Biochemist: The target is a phage tail collar domain-containing protein from Enterobacterales.

Target sequence: MGEGSALPVGVPVPWPTATPPAGWLKCDGRTFTKEQYPVLARVYPTLRLPDLRGEFIRGWDDGRGVDAGRQLLSSQGDAIRNIEGFADGGIGMSFDAIRGAFYDAGTRSARMPNNTTTIDKTDDLGFDASRVVPTANENRPRNIAFNYIVRAA

Starting minibinder: DFEEEYELYKEAYNILKSMVEADINLKDALEDIENTIDNIDDFLKEIKEELKSGSSGNKKELKKIIKKMKRIRKKLKKYKRKAKKKLSQ

The predicted pose of the binder on its target:
């Protein structure tokens, strides 16, 4: 009987250090052989563990409709819901105040409809979420990183 | 149970098919297809041995599973060729 053998072979679990215990493998996209790990090979018939480094595991949709058509073990990049905006300004208008994620992106020249010369410039509006919220190269919740490992034998 | 194992191979096939069709990780997909085909061959040997020595009560189901597994193997061989063609382009 193996140590803590209540878990099935091949179930990914969090492990708090870099080196798995003897008999366990990191879920780092590695291949293995059926000769080494015959029971694991029945759980993962491709003989490849998923690469869970940097991943969040989510519940499989399985027809619920939250993540429709999602295949087990497929990867999915980060995303946010759409952010839309609209601005409609006239010639010669400027903003009295700009706050939050919006910023003054500069000025531009505009030709007045009843004038043959360039007169008043209008301010350009910029948007930069980093002015009001933390940003990064991808969307993520707050987290603590664990190594994901599987019992191989 | 052989039916549960069949379902795992069916899911593996679906993943590999999707990877090849979408041009995602084609080198890994090809390697994984080849390994899955080899694994299916071993599974077929195991279930055929069970059929030879097994109880009369499950022979019909074992033959059905063999047929379904051979079908998956054939489809995987199709996608093996498709992946090789895409990698050579």
């Amino acid at each position: 009987m193996g140590e803590g053998s209540a878990l099935p072979v091949g179930v990914p679990v969090p492990w708090p250090t870099a080196t798995p215990p003897a008999g366990w493998l990191k879920c780092d996209g590695r291949t293995f052989t059926k000769e080494q790990y015959p029971v694991l090979a029945r759980v993962y018939p491709t003989l490849r563990l998923p690469d869970l480094r940097g991943e969040f595991i989510r519940g499989w949709d399985d027809g619920r409709g939250v993540d429709a058509g999602r295949q087990l073990l497929s990867s999915q990049g980060d995303a946010i819901r759409n952010i839309e905006g609209f601005a409609d300004g006239g010639i010669g208008m400027s903003f009295d105040a700009i706050r939050g994620a919006f910023y003054d992106a500069g000025t531009r020249s505009a030709r007045m409809p009843n004038n043959t010369t360039t007169i008043d410039k209008t301010d350009d509006l910029g948007f930069d979420a980093s002015r009001v919220v933390p940003t990064a190269n991808e969307n993520r919740p707050r987290n603590i990183a664990f190594n994901y490992i599987v019992r191989a034998a | 149970d052989f039916e549960e194992e069949y379902e795992l191979y069916k899911e593996a096939y679906n993943i590999l098919k999707s990877m090849v069709e979408a041009d995602i990780n084609l080198k890994d997909a090809l390697e994984d297809i080849e390994n899955t085909i080899d694994n299916i061959d071993d599974f077929l040997k195991e279930i055929k041995e069970e059929l030879k020595s097994g109880s009369s009560g499950n022979k019909k189901e074992l033959k059905k599973i063999i047929k379904k597994m051979k079908r998956i193997r054939k489809k995987l061989k199709k996608y093996k060729r498709k992946a090789k063609k895409k990698l050579s382009q």

Structural biologist: Every structure and outcome here is a computed prediction, not an assay measurement.

Biochemist: Is binding lost with p.Glu5Leu and p.Tyr9Glu?

Structural biologist: Yes, predicted binding declines sharply. In the binder's first helix, Glu5 forms a salt bridge with target Arg42, and Tyr9 rests against target Pro45. The variant cannot be placed reliably. Losing the charge pair or the ring could each explain that.

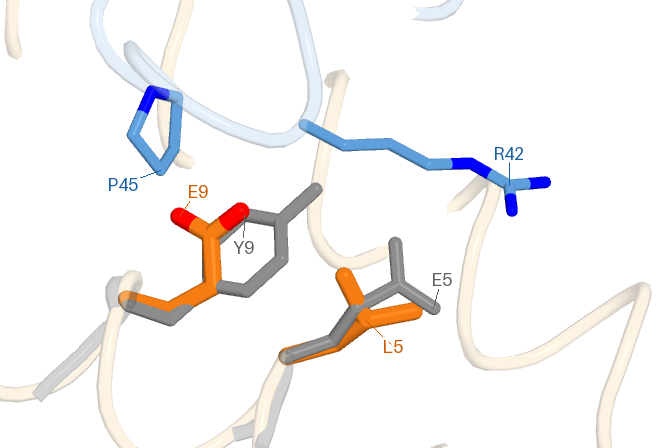
p.Glu5Leu and p.Tyr9Glu overlaid on the earlier pose, with old side chains gray, new ones orange, and target Arg42 and Pro45 blue. Here and below, any dashes link polar atoms that lie close in one sampled model; the discussion ignores those that don't recur across predictions.

Biochemist: What outcome do you expect for p.Lys48Glu against the incumbent?

Structural biologist: Likely comparable binding. Neither side chain at this second-helix position keeps contact with the target, which probably explains why reversing the charge matters so little. The starting design stays.

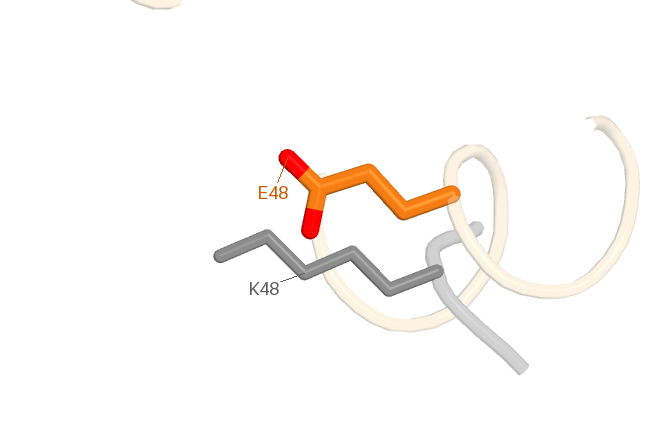
p.Lys48Glu, with no target residue near enough to draw.

Biochemist: How does binding shift, if at all, with p.Glu5Gln and p.Asp32Glu?

Structural biologist: The prediction shifts far downward. Asp32, in the second helix, touches target Thr46 and pairs with target Arg48. Glutamate lengthens that side chain, while Gln5 removes the charge facing target Arg42. No dependable pose emerges, and this pair alone cannot separate the effects.

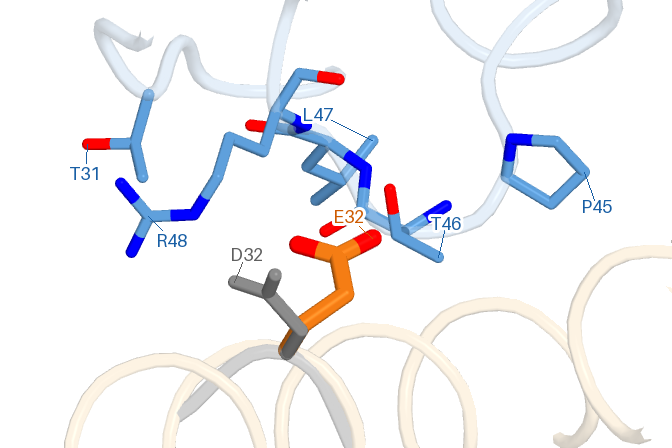
p.Asp32Glu overlaid on the earlier pose, near target Thr46 and Arg48.

Biochemist: What's the likely effect of p.Ala12Gly with p.Ile15Val?

Structural biologist: Likely a large loss in binding. In the first helix, Ala12 grazes target Pro45 and Thr46, and Ile15 leans on target Leu73. Both side chains shrink, and glycine can loosen a helix. Either might account for the uncertain docking.

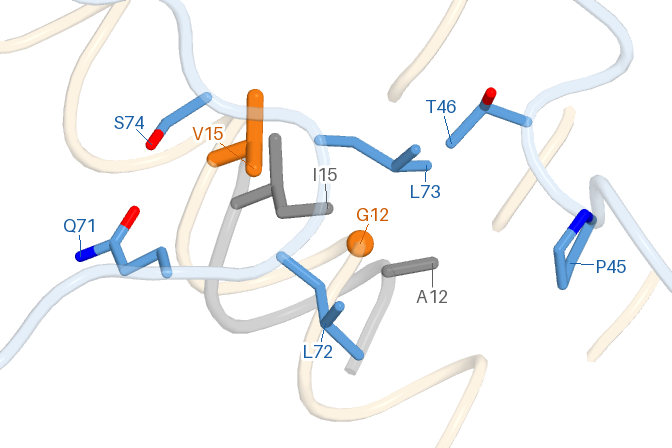
p.Ala12Gly and p.Ile15Val, near target Pro45, Thr46 and Leu73.

Biochemist: Is p.Asp32Glu alone enhancing, neutral or detrimental?

Structural biologist: Strongly detrimental in the prediction, with no reliable pose, so it could explain the earlier double mutant's decline by itself. The charge is unchanged, suggesting that a carboxylate held one carbon farther out fits poorly beside target Thr46 and Arg48.

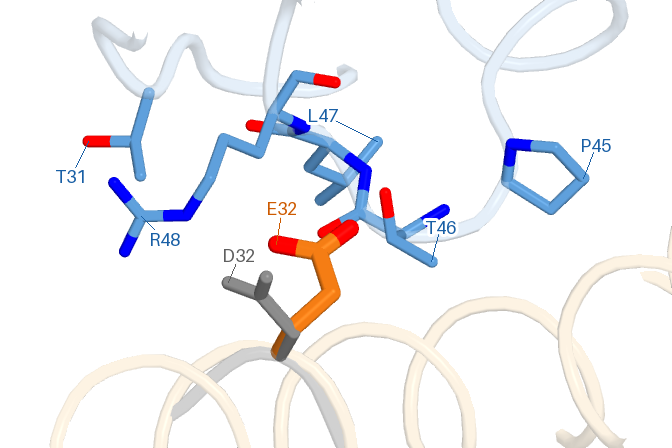
p.Asp32Glu overlaid on the earlier pose, beside target Thr46, Leu47 and Arg48.

Biochemist: Do p.Ile15Thr and p.Asp32Ala make the binder stick better?

Structural biologist: No, predicted binding is much worse, and the placement is unresolved. Threonine offers target Leu73 less nonpolar surface than isoleucine does. Alanine gives up the salt bridge and much of the reach toward target Arg48. Either could contribute.

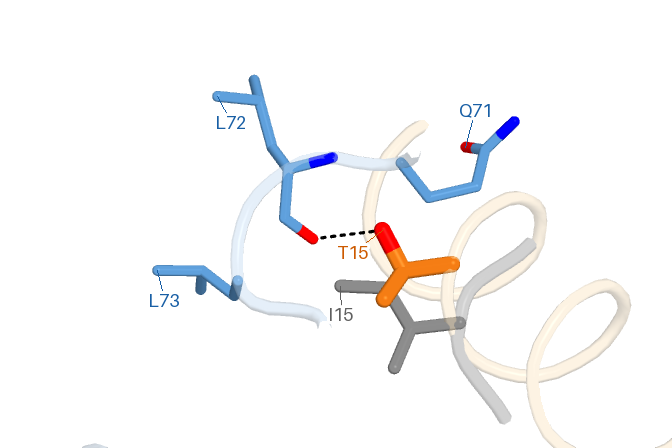
p.Ile15Thr, near target Gln71, Leu72 and Leu73.

Biochemist: Is binding lost with p.Ala12Leu and p.Glu31Asp?

Structural biologist: Yes, it is predicted to fall steeply, leaving no trustworthy pose. Leucine may crowd target Pro45 and Thr46, where alanine only just reaches. In the second helix, shortening Glu31 may also strain its salt bridge to target Arg48.

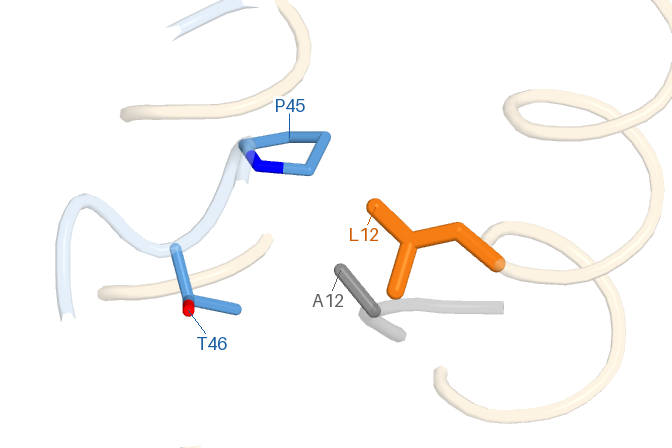
p.Ala12Leu, beside target Pro45 and Thr46.

Biochemist: How should p.Asp28Leu with p.Glu46Asn compare with the incumbent?

Structural biologist: Binding is likely to be badly impaired. Along the second helix, Asp28 pairs with target Arg48 and Glu46 with target Arg42. The variant finds no settled position, plausibly because neutral replacements sacrifice both salt bridges.

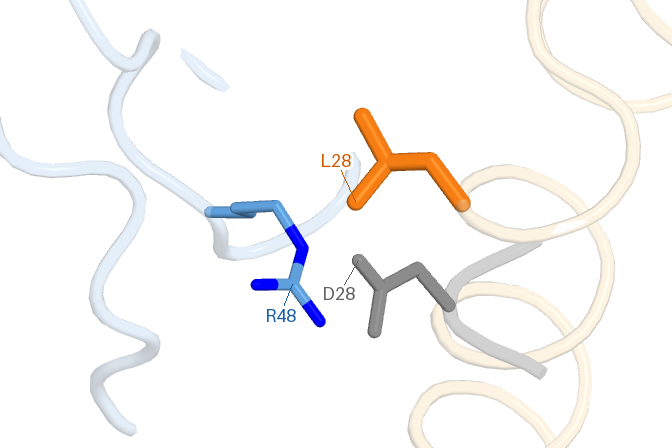
p.Asp28Leu, beside target Arg48.

Biochemist: Does p.Asn35Gln shift binding?

Structural biologist: It shifts downward in the prediction. Asn35, in the second helix, sits against target Leu47, and with glutamine the docking becomes uncertain. Both carry an amide, so the extra length is the likely problem.

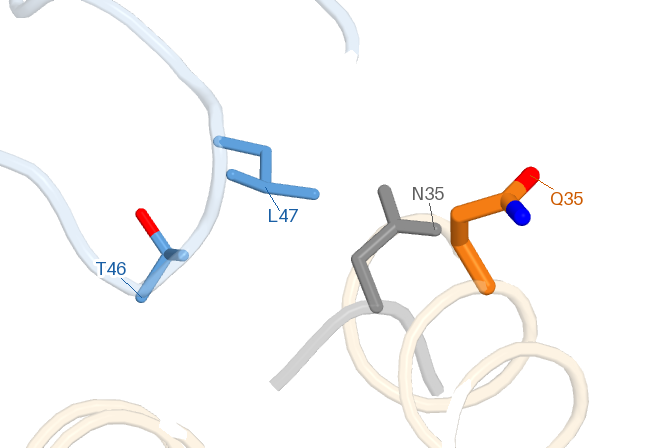
p.Asn35Gln, near target Thr46 and Leu47.

Biochemist: What's the likely effect of p.Tyr9Phe with p.Asn35Leu?

Structural biologist: Likely a large loss, without a dependable pose. Phenylalanine keeps the ring that meets target Pro45, whereas leucine removes the polar amide beside target Leu47. I suspect position 35, given the glutamine result, but neither mutation is isolated.

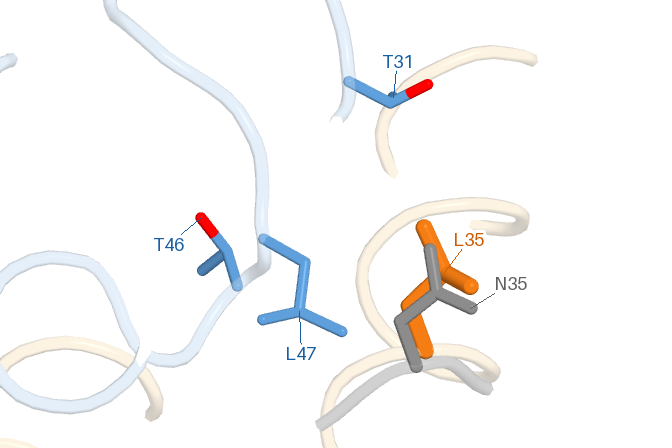
p.Asn35Leu, near target Thr31, Thr46 and Leu47.

Biochemist: How would you classify p.Leu8Val?

Structural biologist: Enhancing, by prediction. In the first helix, Leu8 only brushes target Arg42, Val43 and Pro45. Valine settles against that proline, and binder Ile15 gains contact with target Gln71. The shorter side chain may let the helix seat better. This design becomes the incumbent.

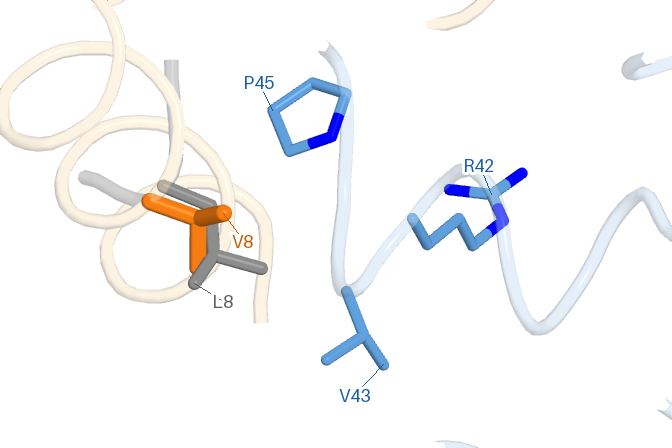
p.Leu8Val, near target Arg42, Val43 and Pro45.

Biochemist: Does adding p.Asp32Met make it stick better?

Structural biologist: No, predicted binding stays roughly where it was. Methionine still lies against target Thr46 and Arg48 but forms no salt bridge, and binder Ile15 loses target Gln71. Flexible, nonpolar packing may compensate for the missing charge. Length alone may therefore not explain glutamate's decline, although that design lacked Val8. We keep Asp32.

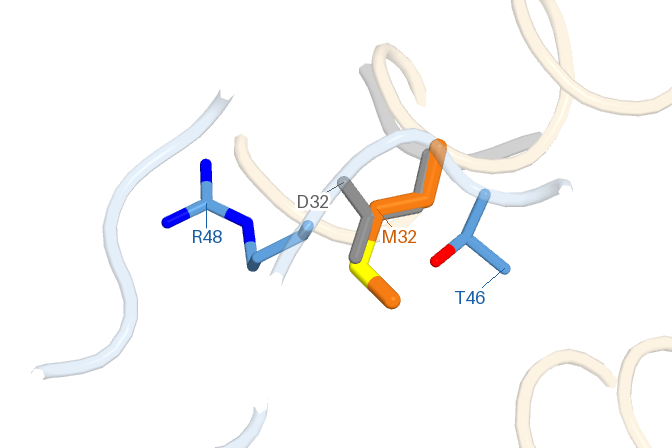
p.Asp32Met, beside target Thr46 and Arg48.

Biochemist: Is binding lost with p.Tyr9Phe and p.Asn39Val?

Structural biologist: No, a gain is predicted. Phe9 keeps tyrosine's contact with target Pro45. In the second helix, Val39 trades a hydrogen bond to that proline's backbone for packing against target Pro45 and Leu47, a nonpolar patch that should suit valine.

Elsewhere, binder Asn14 gains a backbone hydrogen bond with target Gln71, binder Asn35 meets target Thr46, and binder Thr36 meets target Pro45, while binder Ile15 loses target Ser74. Neither mutation can take sole credit, and both join Val8 in the incumbent.

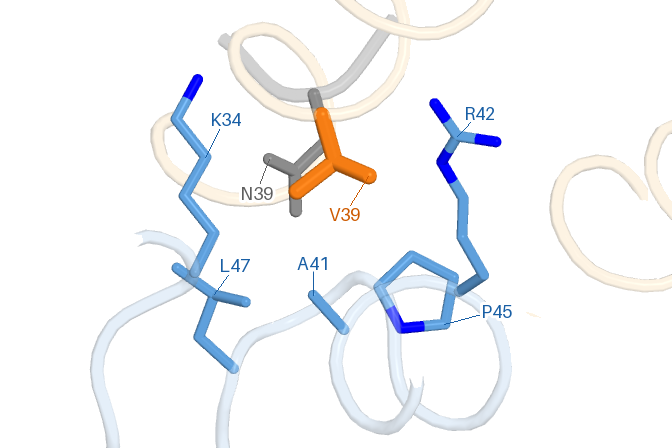
p.Asn39Val, near target Lys34, Pro45 and Leu47.

Biochemist: What do you expect from p.Glu31Asp with p.Asp38Lys?

Structural biologist: Likely much weaker binding than the incumbent's, with no credible placement. Asp38, in the second helix, pairs with target Lys34, so lysine there could turn attraction into repulsion. Asp31 may again fall short of target Arg48, though it is never tested alone.

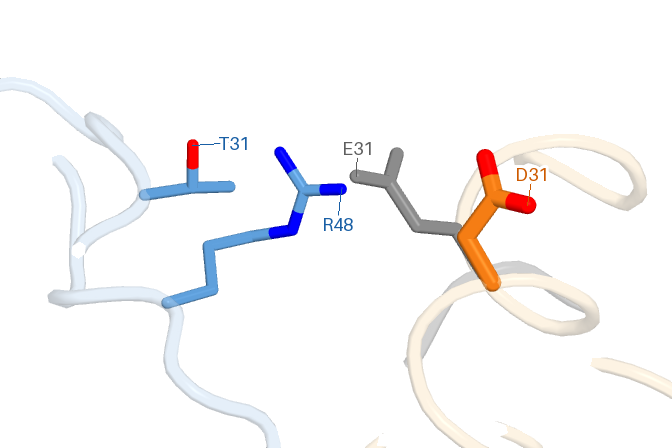
p.Glu31Asp overlaid on the earlier pose, near target Thr31 and Arg48.

Biochemist: Which way, if any, does binding shift with p.Glu11His and p.Ile15Arg?

Structural biologist: Upward, in the prediction. In the first helix, Glu11 contacts target Leu72, and histidine keeps that contact while adding target Trp60, perhaps because its ring suits an aromatic neighbor. Ile15 by now only skims target Gln71, Leu72 and Leu73. The longer arginine lies along target Gln71, Leu73 and Ser74 and hydrogen-bonds to the backbone of target Leu72.

Binder Asn14 loses its hydrogen bond to target Gln71, but the broader coverage seems to outweigh that. Both mutations carry forward, with their separate contributions unknown.

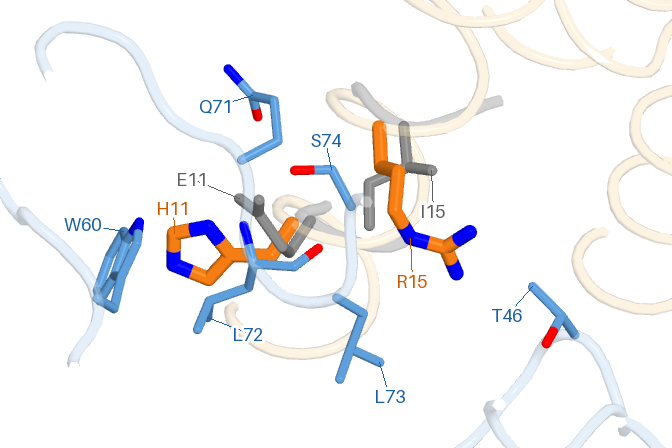
p.Glu11His and p.Ile15Arg, near target Trp60, Gln71, Leu72, Leu73 and Ser74.

Biochemist: What's the likely effect of p.Asn14Glu with p.Asn35Tyr?

Structural biologist: Likely a large loss. In the incumbent, Asn14 hardly reaches target Gln71, whereas Asn35 nestles against target Thr46 and Leu47 and hydrogen-bonds to the threonine's backbone. The variant has no reliable pose. A bulky ring at 35 is the more obvious suspect, but Glu14 may contribute.

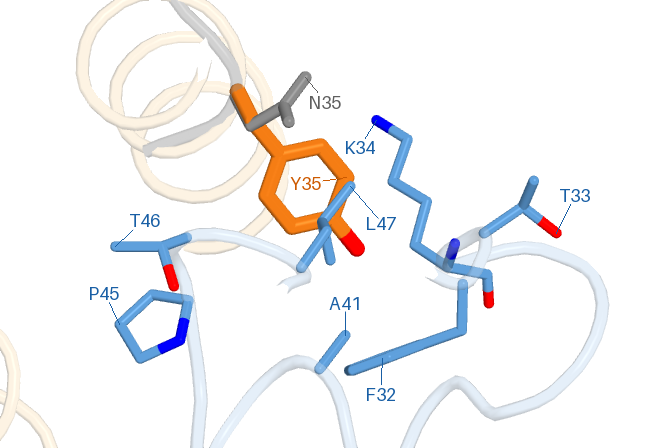
p.Asn35Tyr overlaid on the earlier pose, near target Lys34, Thr46 and Leu47.

Biochemist: Which design comes out best overall?

Structural biologist: The one carrying p.Leu8Val, p.Tyr9Phe, p.Glu11His, p.Ile15Arg and p.Asn39Val. Its predicted binding is far better than the starting design's, and its interface is modelled with confidence.

Final sequence: DFEEEYEVFKHAYNRLKSMVEADINLKDALEDIENTIDVIDDFLKEIKEELKSGSSGNKKELKKIIKKMKRIRKKLKKYKRKAKKKLSQ

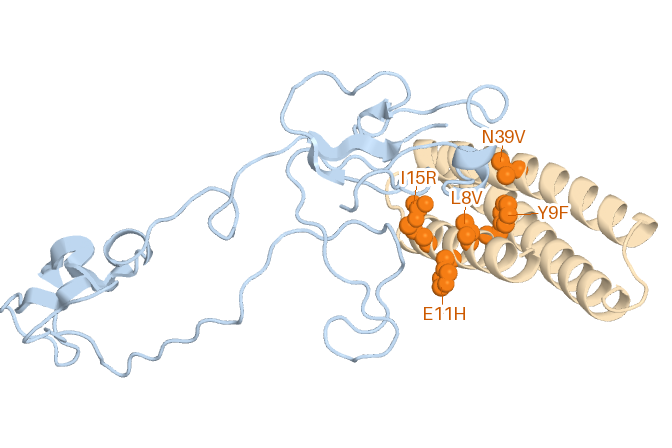
The final complex, with the target pale blue, the binder pale orange and side chains that differ from the start as orange spheres.

Biochemist: What does this target want from a binder?

Structural biologist: The predictions favor nonpolar packing around target Pro45, supplied by binder Val8, Phe9 and Val39, with help from Thr36. They also favor acids facing the target's basic residues: Glu5 and Glu46 for Arg42, Asp28, Glu31 and Asp32 for Arg48, and Asp38 and Asp42 for Lys34. Position 32 also tolerates methionine in the Val8 design.

Compact Asn35 is preferred beside target Thr46 and Leu47, as every design replacing it fares worse. A ring at binder position 11 and a long hydrogen-bond donor at 15 are favored together, covering target Trp60 and the loop from Gln71 to Ser74.

The clearest things to avoid are glutamate at binder position 32 and glutamine at 35, each unfavorable alone. On weaker evidence from paired mutations, the predictions also discourage resizing Ala12, shrinking residue 15, shortening Glu31, and neutralizing or reversing the acids at 5, 28, 38 and 46.